Swapping side chains on a small binder for a flavodoxin-like protein

The target is a flavodoxin-like domain-containing protein from Bacteroidaceae, and a small designed protein, the binder, is changed step by step against it.

Target sequence: MKKLYVLVFAALAAFLATSCKEDFDPNYPADNIEYDGSRRILVAYFSQTGNTERLANQIVAATGADVYRIQPSEPYASNPYDDSGRIQNESYDDLRPGVANLPDNVEDYDVILVGSPIWWHNPAMVVCTFLESYDLSGKIIVPFFTYGSTEYLQQSIDKIHEVTPSSVHLRTYSGGSVEEWLRGIHIIQ

Starting binder sequence: GEEEAEERLEELKDDFKSGSVVGDDLMEEVIELYMIVKENGYSPELMERVLELQDKVQDKYPYF

Every structure here, and every gain, loss or tie in binding, is a computer's estimate and not a laboratory measurement.

The first step is P62V, in the loop that ends the binder. The P62V variant is expected to show far weaker binding than the starting design. In that design, the backbone of P62 shares a hydrogen bond with the backbone of the target's G148. With valine there, the modelling gives no reliable placement of the binder, so there are no new contacts to compare. One likely factor is that proline's ring holds the chain stiffly, while valine leaves it freer to move. The starting design stays the best design so far.

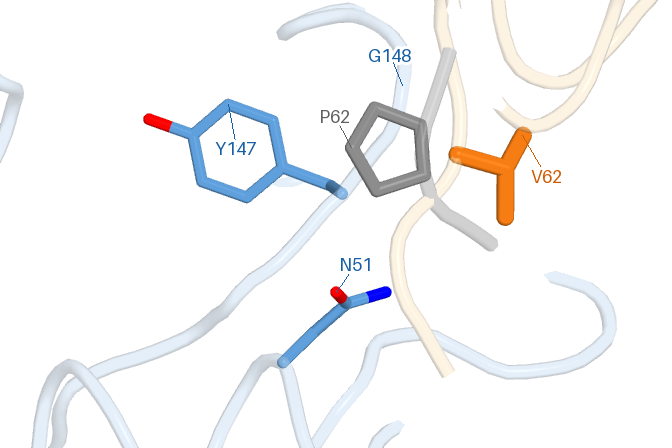
P62V, with the old side chain in gray, the new one in orange and the target's N51, Y147 and G148 in blue; the variant is laid onto the earlier design's pose. Dashes in these pictures mark polar contacts in a single prediction; some don't hold up in repeat predictions, and the text doesn't count them.

The next step turns to the binder's third helix. It is Q54L whose consequences for binding are reported here: predicted binding improves. Q54 rests against the target's Y81, and L54 does too, while its backbone gains a hydrogen bond to Y81. Nearby, the binder's D55 picks up a hydrogen bond to Y81 as Q58 loses its own. Leucine is nonpolar, which probably suits the ring of Y81 better than glutamine's polar end does. Q54L becomes part of the best design so far.

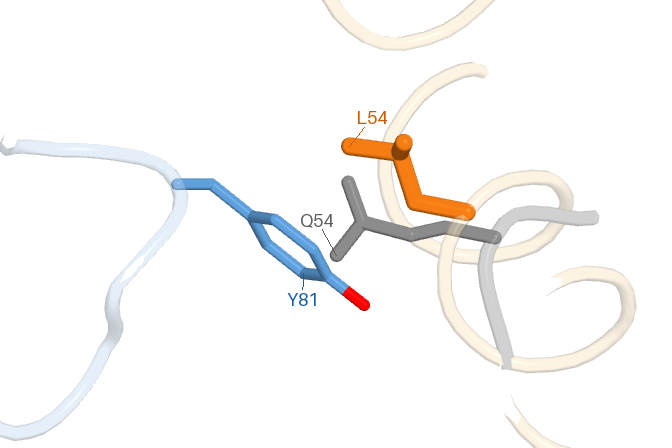
Q54L beside the target's Y81.

Now the binder's last residue, F64, is swapped. Carrying F64L, the binder forms an interaction with the target that is predicted to be weaker than that of the best design so far. F64 lies against the target's P80, Y81 and W119, and L64 still reaches all three. Its backbone also keeps a hydrogen bond to T49 and adds one to N51. What disappears is the aromatic ring, which may be what this cluster of proline and aromatic side chains favors. Both L54 and D55 also lose their hydrogen bonds to Y81. The swap is dropped.

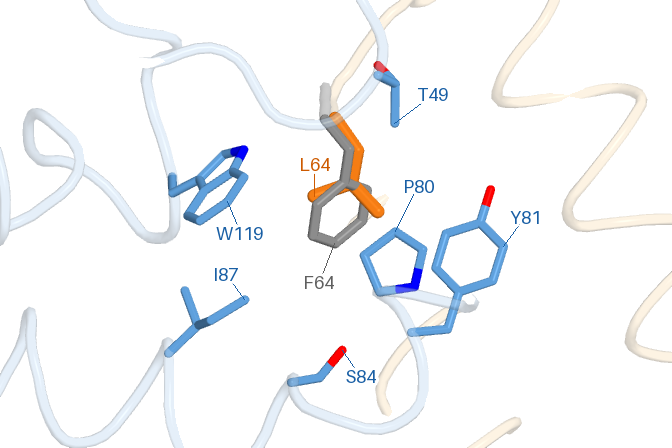
F64L near the target's T49, P80, Y81, S84, I87 and W119.

Position 54 comes up again, this time with a ring. The L54F variant is expected to show binding on par with the best design so far. F54 covers the target's Y81 as L54 does, but the backbone hydrogen bond from this position is gone, and so is the one from D55 to Y81. The binder's Y34 gains contact with the target's D82. Since both side chains are nonpolar, either may serve about equally well against Y81. L54 stays.

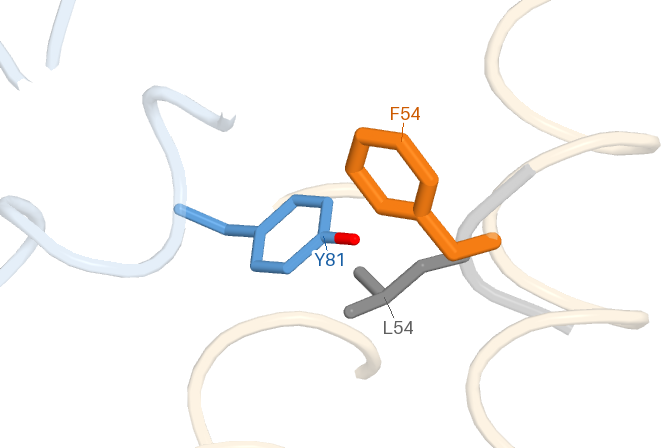
L54F beside the target's Y81.

In the end loop, Y61 sits against the target's G148. It is Y61Q whose consequences for binding are reported here: predicted binding worsens, and by a large margin. Q61 still touches G148, and its side chain even forms a hydrogen bond to the backbone there. However, P62 loses its backbone hydrogen bond with G148, and the backbone of D24 loses one to the target's S149. Glutamine has no aromatic ring, and that missing surface may matter more than the new hydrogen bond. Y61 is kept.

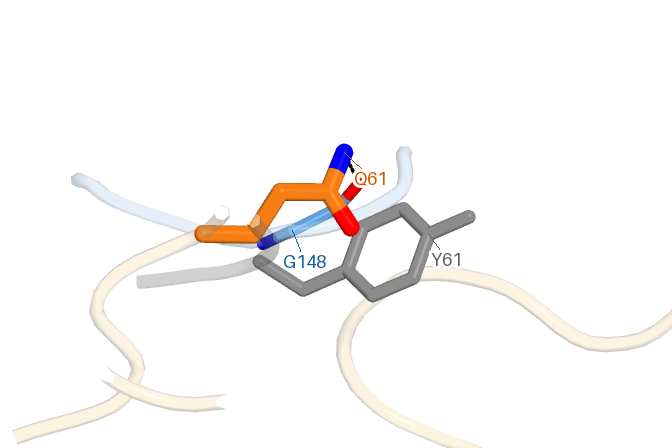
Y61Q at the target's G148.

K38, on the binder's second helix, forms a salt bridge with the target's D82. Carrying K38N, the binder forms an interaction with the target that is predicted to match that of the best design so far. N38 has no charge to pair with D82 and makes no lasting contact with the target. Elsewhere, I31 now touches Y81 and Q58 regains a hydrogen bond to it, while D55 loses one. The salt bridge perhaps adds little, or these shifts make up for it; the contacts cannot say which. K38 remains.

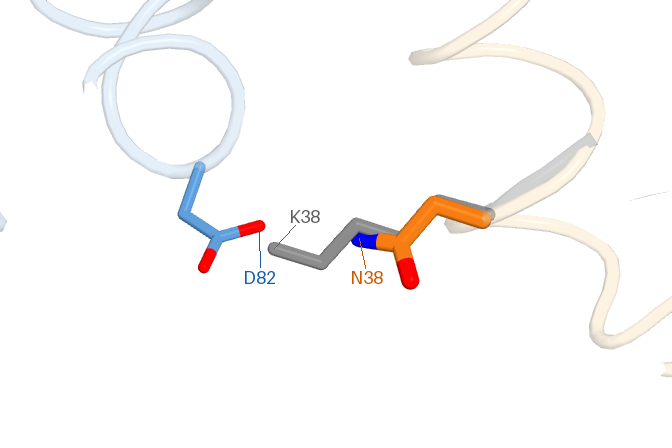
K38N near the target's D82.

The next swap is on the same helix, where I31 leans on the target's W120. The I31S variant is expected to show stronger binding than the best design so far. S31 still touches W120, but it is smaller and more polar, so its own contact does not explain the gain. The changes around it are mixed. The side chain of D24 gains a hydrogen bond to the backbone of S149 and contact with Y152, both on the target, while M27 and E32 each lose a contact. The cause stays open, but S31 is carried forward.

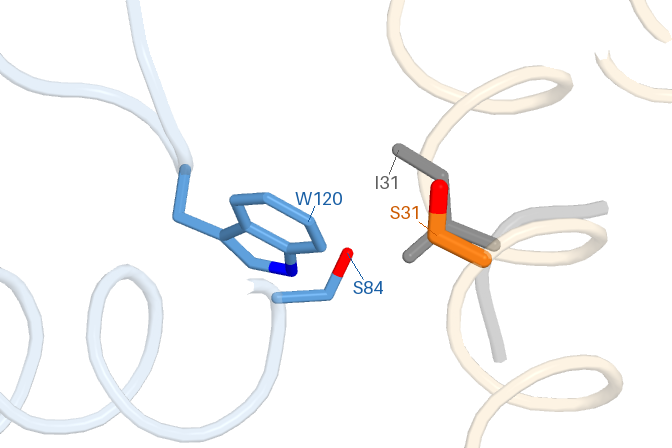
I31S near the target's S84 and W120.

D24, at the start of that helix, is a busy residue. Its side chain hydrogen-bonds to the backbone of the target's G148 and S149, its backbone bonds to S149, and it also touches Y152. It is D24H whose consequences for binding are reported here: predicted binding worsens sharply. The model finds no dependable position for this variant, so its contacts cannot be read. Histidine is bulkier and lacks aspartate's negative charge, so it probably cannot fill the same role. D24 stays.

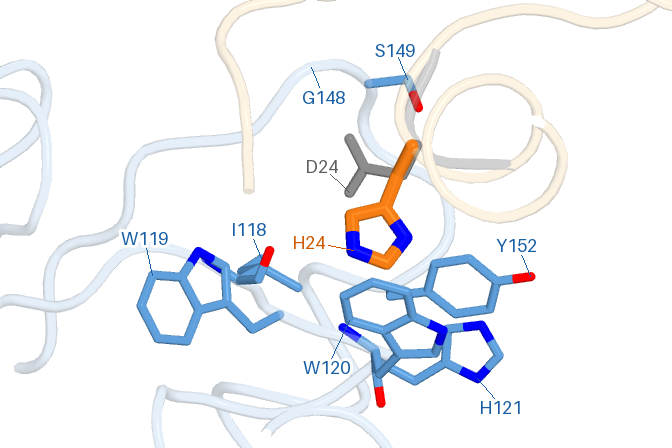
D24H near the target's I118, W119, W120, H121, G148, S149 and Y152, with the variant laid onto the earlier design's pose.

Further along the helix, E32 forms a hydrogen bond to the target's Q88. Carrying E32L, the binder forms an interaction with the target that is predicted to be weaker than that of the best design so far. L32 settles against W120 instead. P62 loses its backbone hydrogen bond with G148, and F64 loses contact with the target's I87. Leucine cannot form the hydrogen bond to Q88, and its contact with W120 does not seem to make up for that. E32 is kept.

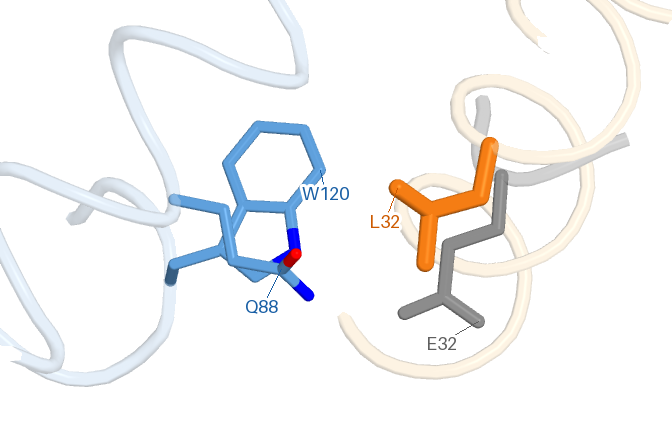
E32L near the target's Q88 and W120.

F64 is tried once more, with a long, flexible side chain. The F64M variant is expected to show far weaker binding than the best design so far. M64 touches the same target residues as F64, namely P80, Y81, I87, W119 and W120, and its backbone gains a hydrogen bond to T49. On paper little is lost at this position, though the binder's L51 and D55 both let go of Y81. As with F64L, the missing aromatic ring is the likeliest reason. F64 stays.

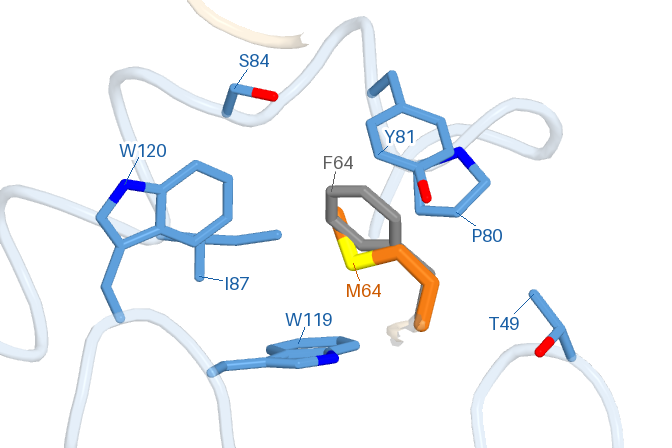
F64M near the target's T49, P80, Y81, S84, I87, W119 and W120.

The next step puts glutamine back at position 54. It is L54Q whose consequences for binding are reported here: predicted binding worsens by a wide margin. Q54 still lies against the target's Y81, and both M27 and S31 now reach that residue too. On the other side, L51 and D55 lose their contacts with Y81, and P62 loses its backbone hydrogen bond with G148. This agrees with the earlier step here: a polar side chain seems a poor partner for the ring of Y81. L54 is retained.

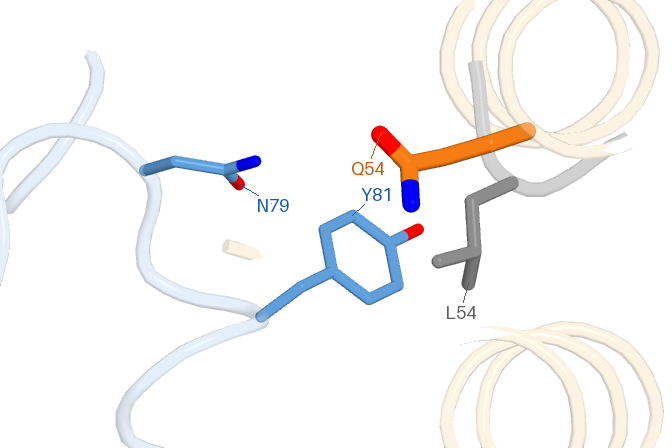
L54Q near the target's N79 and Y81.

V22 sits in a loop at the edge of the interface, just grazing the target's E151. Carrying V22I, the binder forms an interaction with the target that is predicted to match that of the best design so far. I22 has no lasting contact with the target at all. The two side chains are both nonpolar and close in size, and neither has much to do here, so a tie is unsurprising. V22 stays.

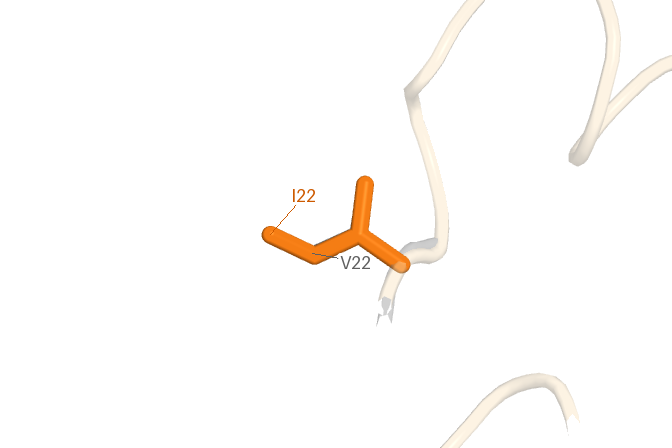
V22I, with no target residue close enough to be drawn.

Position 54 now receives the largest side chain of all. The L54W variant is expected to show binding on par with the best design so far. W54 covers the target's Y81 and reaches P80 as well. In exchange, D55 loses its hydrogen bond to Y81, P62 loses its backbone bond with G148, and F64 no longer touches Y81. The wider contact and the losses may roughly cancel out. L54 keeps its place.

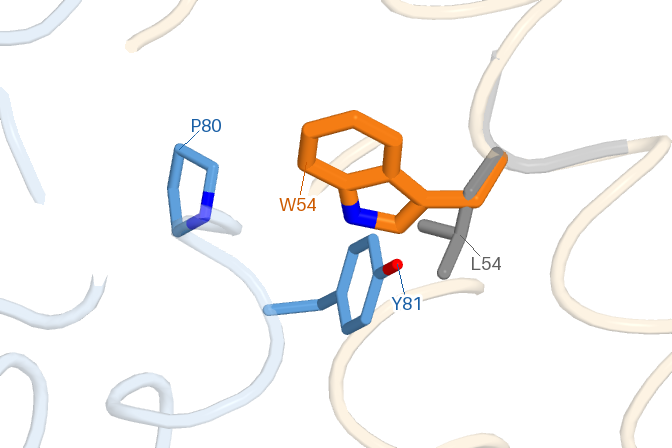
L54W near the target's P80 and Y81.

On the second helix, M35 rests against the target's S84. It is M35N whose consequences for binding are reported here: predicted binding worsens greatly. N35 trades that contact for a hydrogen bond to S84. D55 and P62 also lose their hydrogen bonds to the target, and F64 loses I87. Asparagine is shorter and polar, so the nonpolar bulk of methionine is probably what is missed. M35 stays.

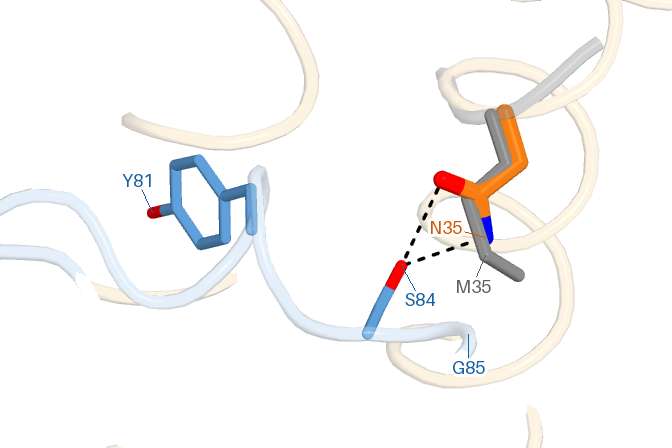
M35N near the target's Y81, S84 and G85.

Y63, in the end loop, holds the target in several ways. Its backbone bonds to W119, its side chain bonds to the backbone of W120, and it touches both tryptophans. Carrying Y63W, the binder forms an interaction with the target that is predicted to be far weaker than that of the best design so far. W63 drops W119 entirely, touching Y81 and W120 and bonding to the backbone of I118. L51, D55 and P62 lose contacts as well. Tryptophan is aromatic too, but its larger size may not fit the place tyrosine occupies. Y63 is kept.

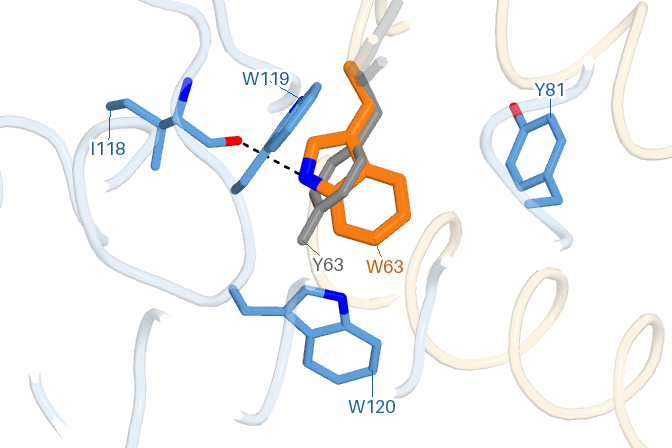
Y63W near the target's Y81, I118, W119 and W120.

The next step returns to position 31, where serine touches the target's W120. The S31L variant is expected to show stronger binding than the best design so far. L31 reaches Y81 and S84 as well as W120. Around it, E32 and M35 now meet W120, and K38 gains a hydrogen bond to the backbone of D82, though D24 and Y63 each give up some contacts. Leucine's larger nonpolar surface probably helps. Yet isoleucine, just as nonpolar, was predicted to be weaker than serine here, so shape or surroundings must matter too. L31 is carried forward.

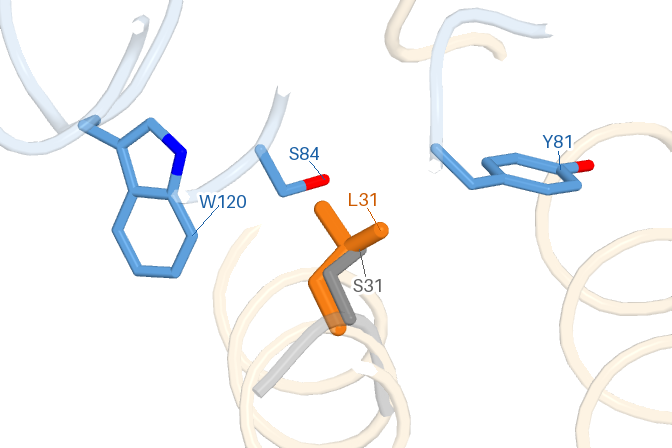
S31L near the target's Y81, S84 and W120.

That makes the design with L31 and L54 the best overall, and it is predicted to bind far more strongly than the starting one.

Best binder sequence: GEEEAEERLEELKDDFKSGSVVGDDLMEEVLELYMIVKENGYSPELMERVLELLDKVQDKYPYF

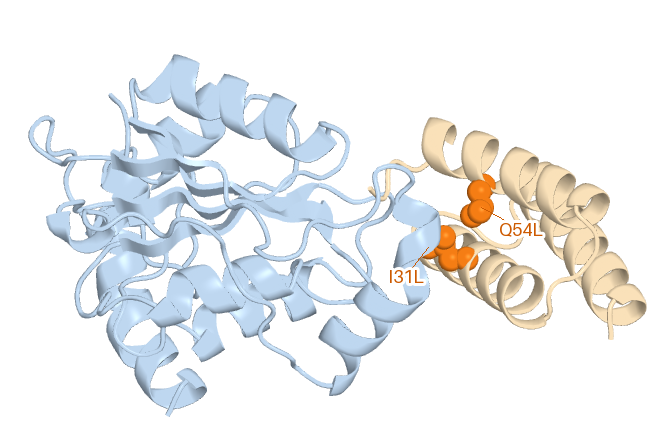
The whole complex, with the target in pale blue, the binder in pale orange and the side chains that differ from the start as orange spheres.

What does this target want from a binder? The predictions favor a nonpolar side chain at position 54, against the target's Y81. Leucine, phenylalanine and tryptophan come out about level there, and glutamine falls behind. At 31 they favor leucine, near Y81, S84 and W120, though the order of leucine, serine and isoleucine warns against a simple rule. At 35, methionine is favored over a short polar residue.

The end loop looks the least forgiving. The predictions favor proline at 62 and tyrosine at 61 and 63, alongside the target's G148, W119 and W120. At 64 they favor phenylalanine, since leucine and methionine both fall short while touching much the same residues. Aspartate at 24 is favored for its bonds to the backbone of G148 and S149, and glutamate at 32 is favored over leucine.

Positions 22 and 38 appear more tolerant, each judged by a single swap. The things to avoid, on these predictions, are polar side chains against Y81 at 54, loss of the aromatic rings at 61 and 64, and any swap at 24 or 62 made without care. Several of the variants predicted to be weaker also lose contacts far from the swap, so the reasons given for single positions remain tentative.